Fitting a helical minibinder to CheW

On the bacterial chemotaxis protein CheW, this 67-residue minibinder covers a patch of largely hydrophobic strands, flanked by a proline-containing loop and the end of the chain. The binder's first helix reaches across the strands toward that chain end, while its second runs along the loop and back to the strands.

Target sequence: MADVQVNDFDTKQFIVFSLGDERFGIDSLKITTIDRMKTITRVPKTPSYIKGVINLRGDIIPVMDLRDRFNLPAVEETEETRIIILKLEEVSIGVIVDQVQQTIQLSGEDIENTTSLINSAAAEYIFGIGKVGGEIVTLINFEKLVKL

Starting binder: DEDDEDDEDDEDEIREKIEKMIENAEEAFKIILLLSGDTENAEEIEEAFAEAAVEIIKEAIAEMEED

The predicted pose of the binder on its target:
């Protein structure tokens, strides 16, 4: 007879960010910091989604525009626009998002594998769909960006 | 009029920061190539990146000396 709850054993914390009306989550342990927009130094000849590089306290960090990478329409920068600095193994990258919202906790039971509700340009980075408070959050793993 | 002083501590700190920035730039370039995918433009990207990195490093040095 199993009356033990298992939901606390394997929960992960995610930070939720938005691109337009779509909500995404990333493992908070992958985030170094979340900064306001900075002046980005262009690197010509790169794909359009590579905006260039920034200097973050002596670290030169590549910056990618997630809307462009996911084939979403461009928008004007606002006061809510953020650069999320990700630490992926031994590399750091910045990703531009429309805003950062909140932190959520999800267990394996809260995560479903699906691609039917997901923007096709983002599909290769998606590992699941989380549900929190009746909202759907698309869970993204950016490690594939730096493995090939 | 300006003295050419031998201030080893300040020069060592600046040199160490520059060396670290160069190491970080080399890593950033590898990441940019990786994110760019299979491109015919790798040599052109390297040249463009080197110019951007030099610009950033020069600005960082100027800020250290002016502040």

All structures and outcomes here are computed rather than measured, so they may be mistaken. Each variant is built from and compared with the current lead, which at first is the starting binder.

1. Problem: What does L35I/A48I do, with a substitution in each binder helix? Solution: It is expected to hurt badly. Binder L35 normally rests against target I50 and L145, and A48 against target V43 and P44. The variant has no reliable placement on CheW, perhaps because isoleucine's branching near the backbone fits one of these sites poorly.

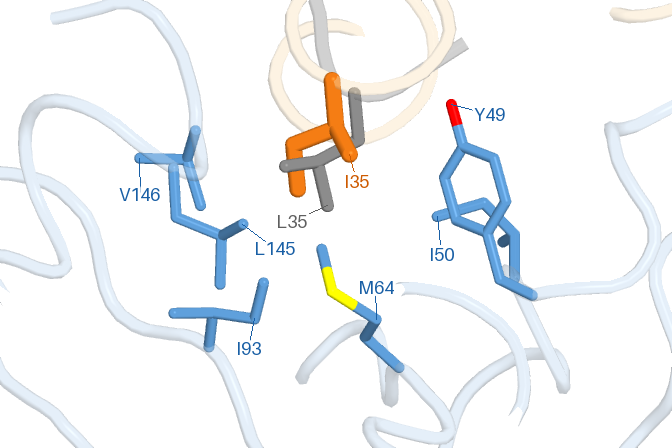
L35I near target Y49, I50 and L145, with the old side chain gray, the new one orange and target residues blue. Throughout, dashed lines are the polar contacts of just the one model drawn; some don't hold up in repeat predictions, and the text doesn't count them.

2. Problem: How does L35R/S36V fare in the first helix? Solution: It ranks far lower, and its position on CheW is uncertain. Arginine brings a charge to leucine's hydrophobic site, while valine enlarges the side chain beside target P47. Either could be responsible.

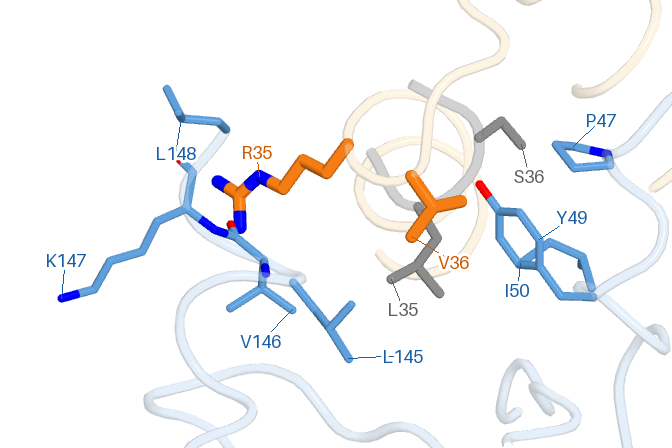
L35R/S36V laid onto the earlier design's pose, near target P47, I50 and L145.

3. Problem: What happens when two alanines grow, in A28I/A52H? Solution: The calculation strongly disfavors it and finds no convincing complex. Binder A28 lies against target I60 and P62, and A52 just reaches target T41 and V43. Larger residues may hold the helices off the surface.

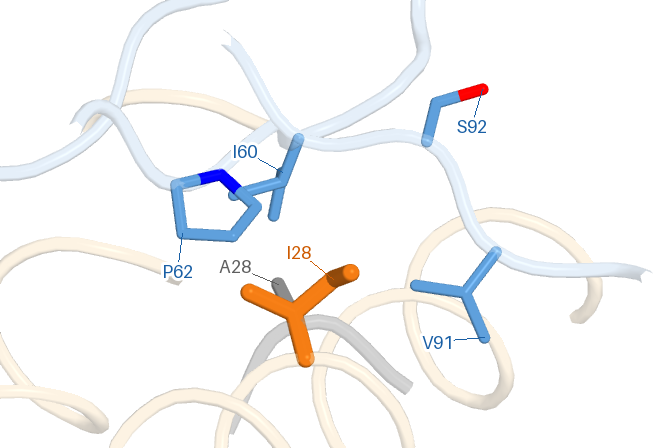
A28I beside target I60, P62 and V91.

4. Problem: Where does A25V/L35D rank? Solution: Far lower, with no dependable binding arrangement. Binder A25 only grazes target I60, whereas L35 sits among hydrophobic side chains. The cost of stripping water from a charged aspartate is a plausible cause, though the valine is not tested alone.

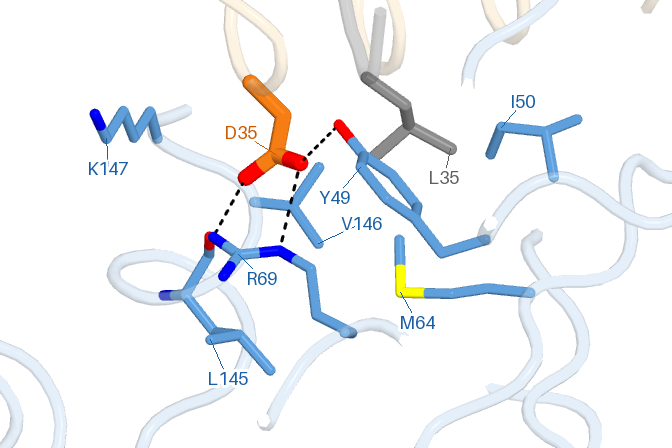
L35D among target Y49, I50, M64 and L145.

5. Problem: What follows from S36R/I45T? Solution: The pair is predicted to be very damaging. A long, charged residue replaces the serine beside target P47, and threonine offers less hydrocarbon than the isoleucine lying along target K45 and T46. The modelled complex is too uncertain to show what takes the place of those contacts.

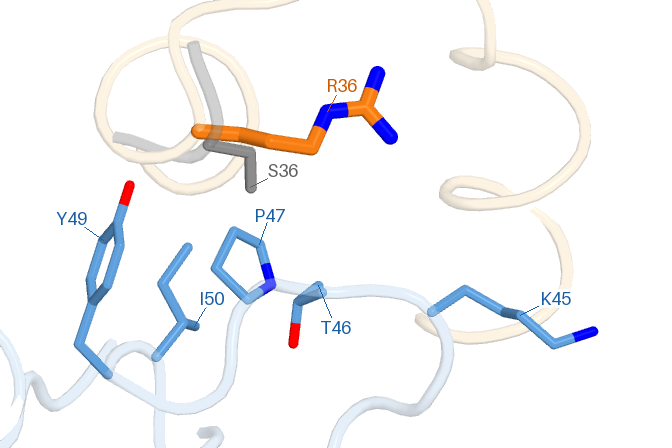
S36R near target T46, P47 and Y49.

6. Problem: How does N24Y/I45E compare? Solution: It ranks much lower. Binder N24 hydrogen-bonds to target D59 and the G58 backbone, while tyrosine only leans on them and I60. Glutamate at 45 hardly reaches target K45 and T46, despite the lysine's opposite charge. Both losses may matter.

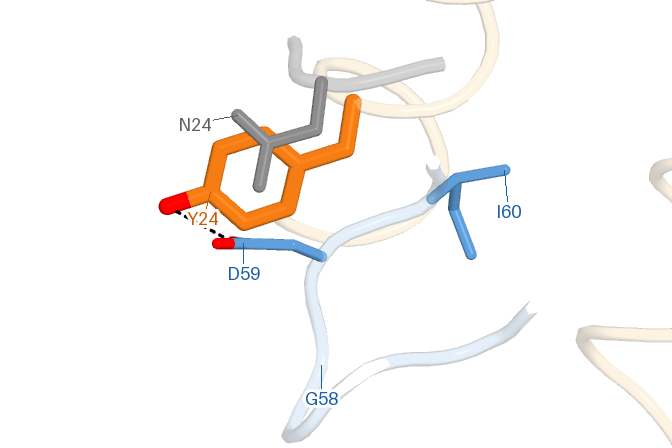
N24Y beside target G58, D59 and I60.

7. Problem: What is the effect of M21H/L35F? Solution: It is expected to hurt. Binder H21 adds a hydrogen bond to the target G58 backbone, and F35 extends leucine's contacts to target M64 and I93. Elsewhere, binder N24 trades its bond to target D59 for one to the I60 backbone, and binder I56 leaves target V53. These mixed changes do not clearly explain the drop.

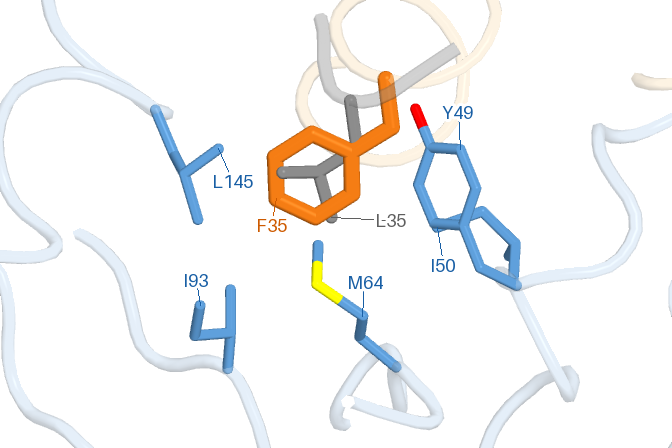
L35F among target I50, M64, I93 and L145.

8. Problem: What does I45S/I56Y do in the second helix? Solution: It is heavily disfavored, and the binder cannot be placed with confidence. Binder I56 normally nestles among target T41, V53, N55 and I60, where tyrosine may be too large. Serine at 45 may be too small and polar to cover the target loop.

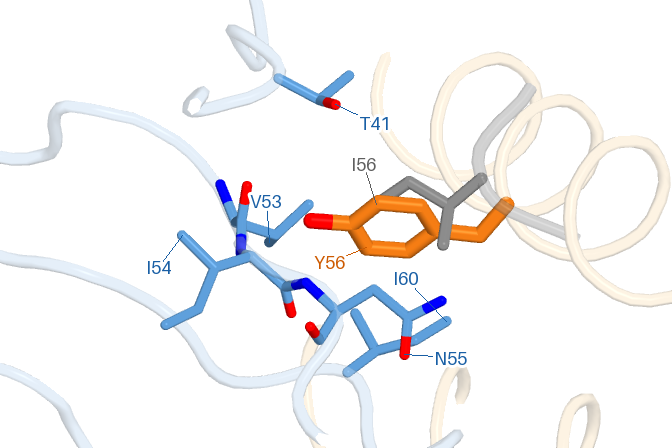
I56Y near target T41, V53, N55 and I60.

9. Problem: How does the calculation treat N24K/S36Y? Solution: This variant ranks far lower. Binder K24 forms a salt bridge with target D59, and Y36 still meets target P47. However, the hydrogen bond to the target G58 backbone disappears, as does binder M21's contact there. A new charge pair does not guarantee a better design.

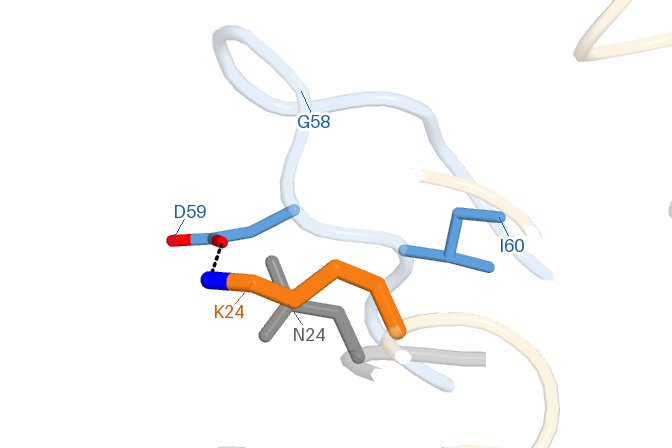
N24K beside target G58, D59 and I60.

10. Problem: What comes of N24D/I45M? Solution: It is predicted to be damaging. Aspartate puts a negative charge beside target D59 in place of asparagine's hydrogen bonds, a likely penalty even though binder K20 gains a salt bridge to D59. Methionine keeps contact with target K45 and T46, but binder A48 loses target V43.

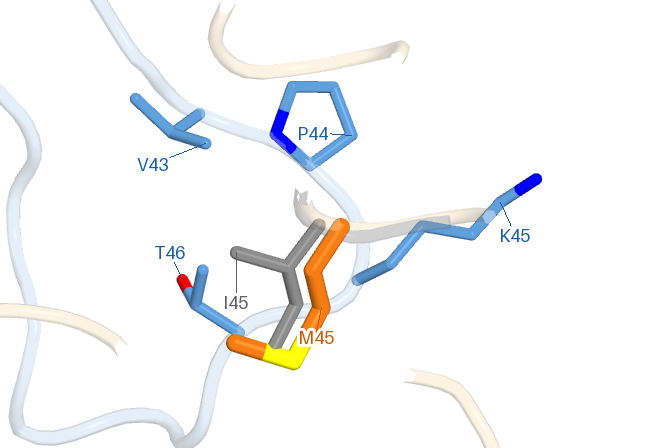
I45M along target V43, P44, K45 and T46.

11. Problem: How does L34R/A48N fare? Solution: It ranks higher and becomes the current lead, so both substitutions carry forward. Binder N48 keeps alanine's contacts with target V43 and P44 and adds a hydrogen bond to the P44 backbone. Binder position 34 shifts from target V146 to K147, at the chain end, where a long polar side chain may be comfortable. Binder N24 also swaps its bond to target D59 for one to the I60 backbone. Either substitution could supply the gain.

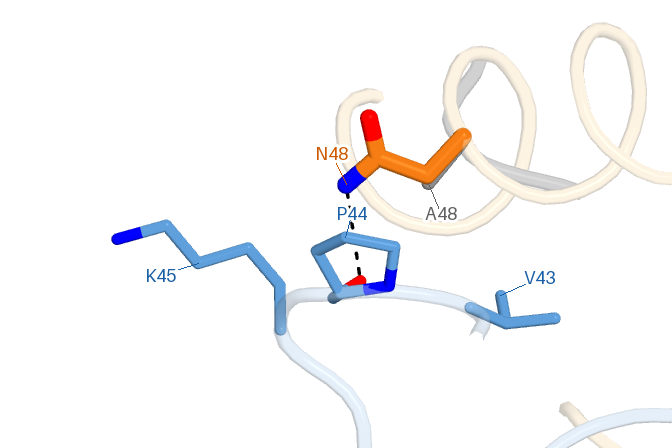
A48N beside target V43, P44 and K45.

12. Problem: What happens with R34W/I45Q? Solution: It is expected to hurt considerably. Tryptophan touches target V146 as well as K147, while glutamine replaces isoleucine's packing with a hydrogen bond to the target K45 backbone. Binder L35 loses target M64, and binder N41 loses target K45. The lost packing may outweigh the additions.

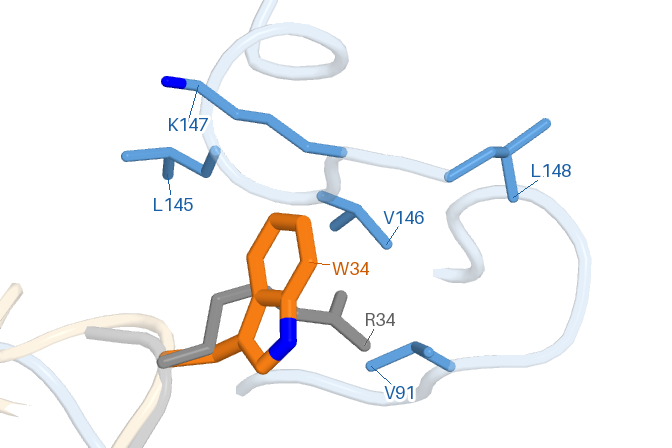
R34W near target L145, V146 and K147.

13. Problem: Where do the aromatics of N24Y/N48W leave the design? Solution: It ranks lower. Binder position 24 loses its hydrogen bond to the target I60 backbone, and position 48 loses both its bond to target P44 and its contact with V43. Compact polar groups probably suit these exposed stretches of backbone better than large rings.

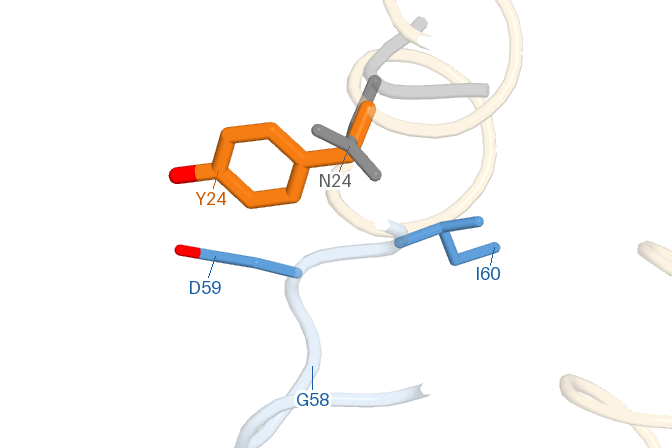
N24Y with target G58, D59 and I60.

14. Problem: What is the effect of L35F/E44M? Solution: The calculation disfavors it. Phenylalanine keeps leucine's contacts and adds packing against target Y49, I93 and L145. Methionine lies against target K45 as glutamate did, though without the complementary charge. The contacts offer no clear cause, but both variants containing F35 have now ranked lower.

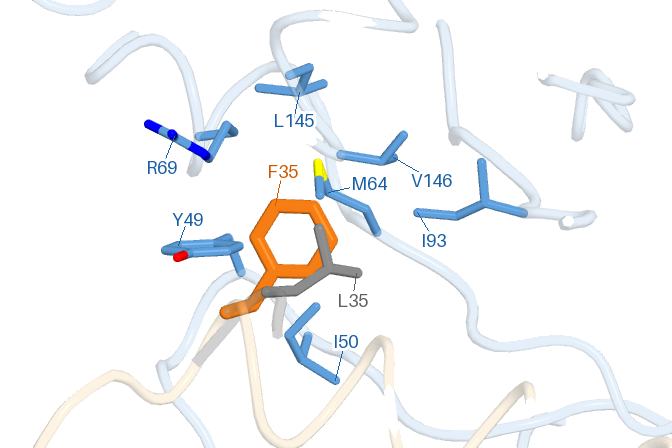
L35F among target Y49, I50, M64, I93 and V146.

15. Problem: How does N48I/A52W compare? Solution: It is predicted to be severely damaging, leaving no trustworthy bound structure. Isoleucine cannot make asparagine's side-chain hydrogen bond to target P44. Tryptophan may crowd target T41 where alanine fits, which would be consistent with the earlier A52H variant.

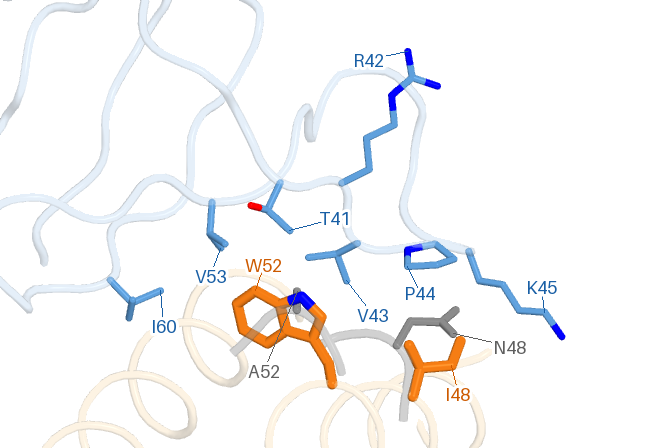
N48I/A52W near target T41, V43, P44 and V53.

16. Problem: What follows from N24T/I56L? Solution: The pair is predicted to be advantageous, and both substitutions join the current lead. Threonine preserves the hydrogen bond to the target I60 backbone. Leucine keeps target N55 and I60 and also reaches V53 and I54, while binder M21 and A25 settle against target I60. A closer fit over the strands may explain the gain, though neither substitution is isolated.

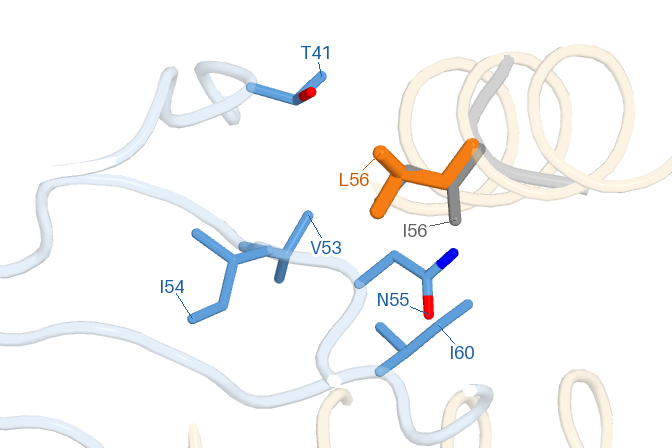
I56L beside target V53, I54, N55 and I60.

17. Problem: What does I31L/F49H do? Solution: It is predicted to be tolerated, ranking about level, and the current lead stays. Binder position 31 keeps target P62 and exchanges V91 for I93. Histidine only brushes target V43 and V53, which phenylalanine covered. These positions may have some latitude, or the two effects may cancel.

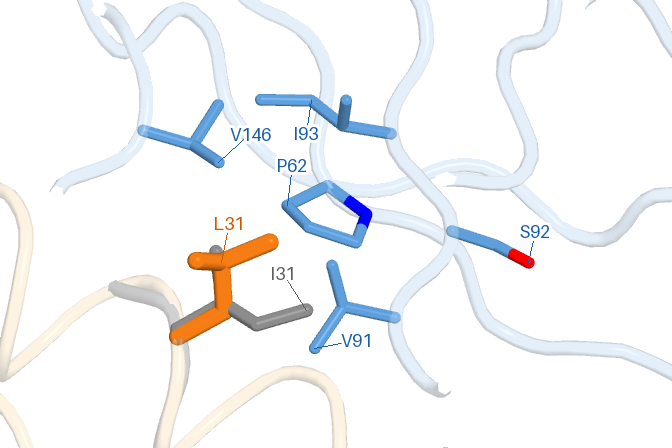
I31L near target P62, V91 and I93.

18. Problem: Where does R34D/S36Q rank? Solution: Far below the current lead. The short aspartate all but loses arginine's contact with target K147, despite having the complementary charge. Glutamine still meets target P47. Lost reach at binder position 34 or added bulk at 36 could be the cause.

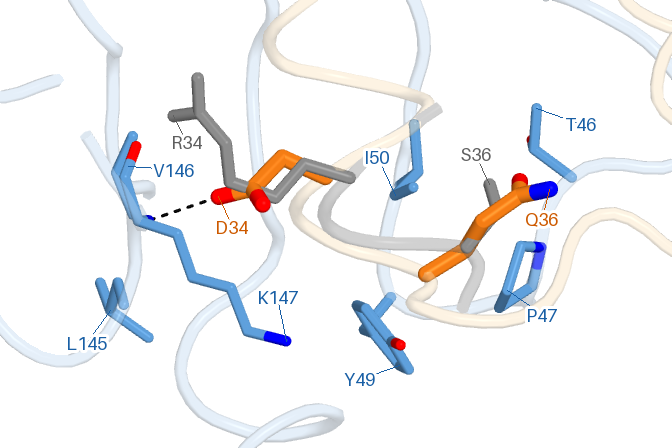
R34D/S36Q near target P47, V146 and K147.

19. Problem: What comes of S36N/I45M? Solution: It is strongly disfavored. Asparagine stays against target P47, but methionine keeps only target T46, giving up K45, and binder N48 loses target V43. A poorer fit along the loop is plausible, although binder I32 and L35 gain contacts, and the size of the drop is hard to explain.

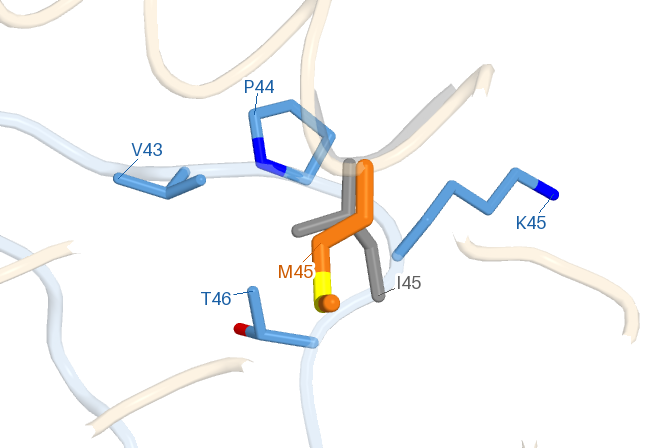
I45M beside target V43, P44, K45 and T46.

The best design overall carries N24T/L34R/A48N/I56L. It ranks far above the starting binder, and its interface is predicted with confidence.

Final binder: DEDDEDDEDDEDEIREKIEKMIETAEEAFKIILRLSGDTENAEEIEENFAEAAVELIKEAIAEMEED

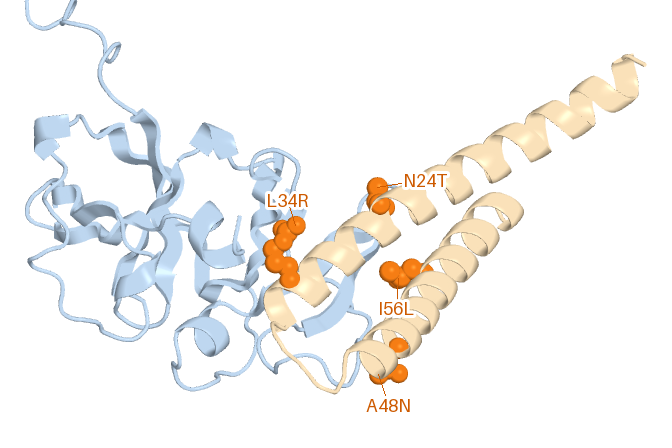
The final complex, with CheW pale blue, the binder pale orange and side chains that differ from the start as orange spheres.

So what does CheW want from a binder? The predictions favor a hydrophobic core of closely fitting side chains. Binder A28, I31 and I32 gather around target P62, L35 meets target I50, M64 and V146, and L56 covers target V53 through N55 and I60. Along the loop, binder I45 lies against target K45 and T46. Leucine at 31 and histidine at 49 appear tolerated together.

Around that core, the predictions favor compact polar residues that hydrogen-bond to the target's backbone: binder T24 to target I60, and binder N48 to target P44. The long arginine at binder position 34 reaches target K147.

They argue against enlarging binder A28, S36 or A52, placing charged or aromatic residues at 24, putting bulky hydrophobic residues at 48, or using tyrosine at 56. Every variant replacing L35 or I45 also ranks lower, even when the replacement is hydrophobic. Because all substitutions come in pairs, these preferences are inferences, firmest where several variants agree.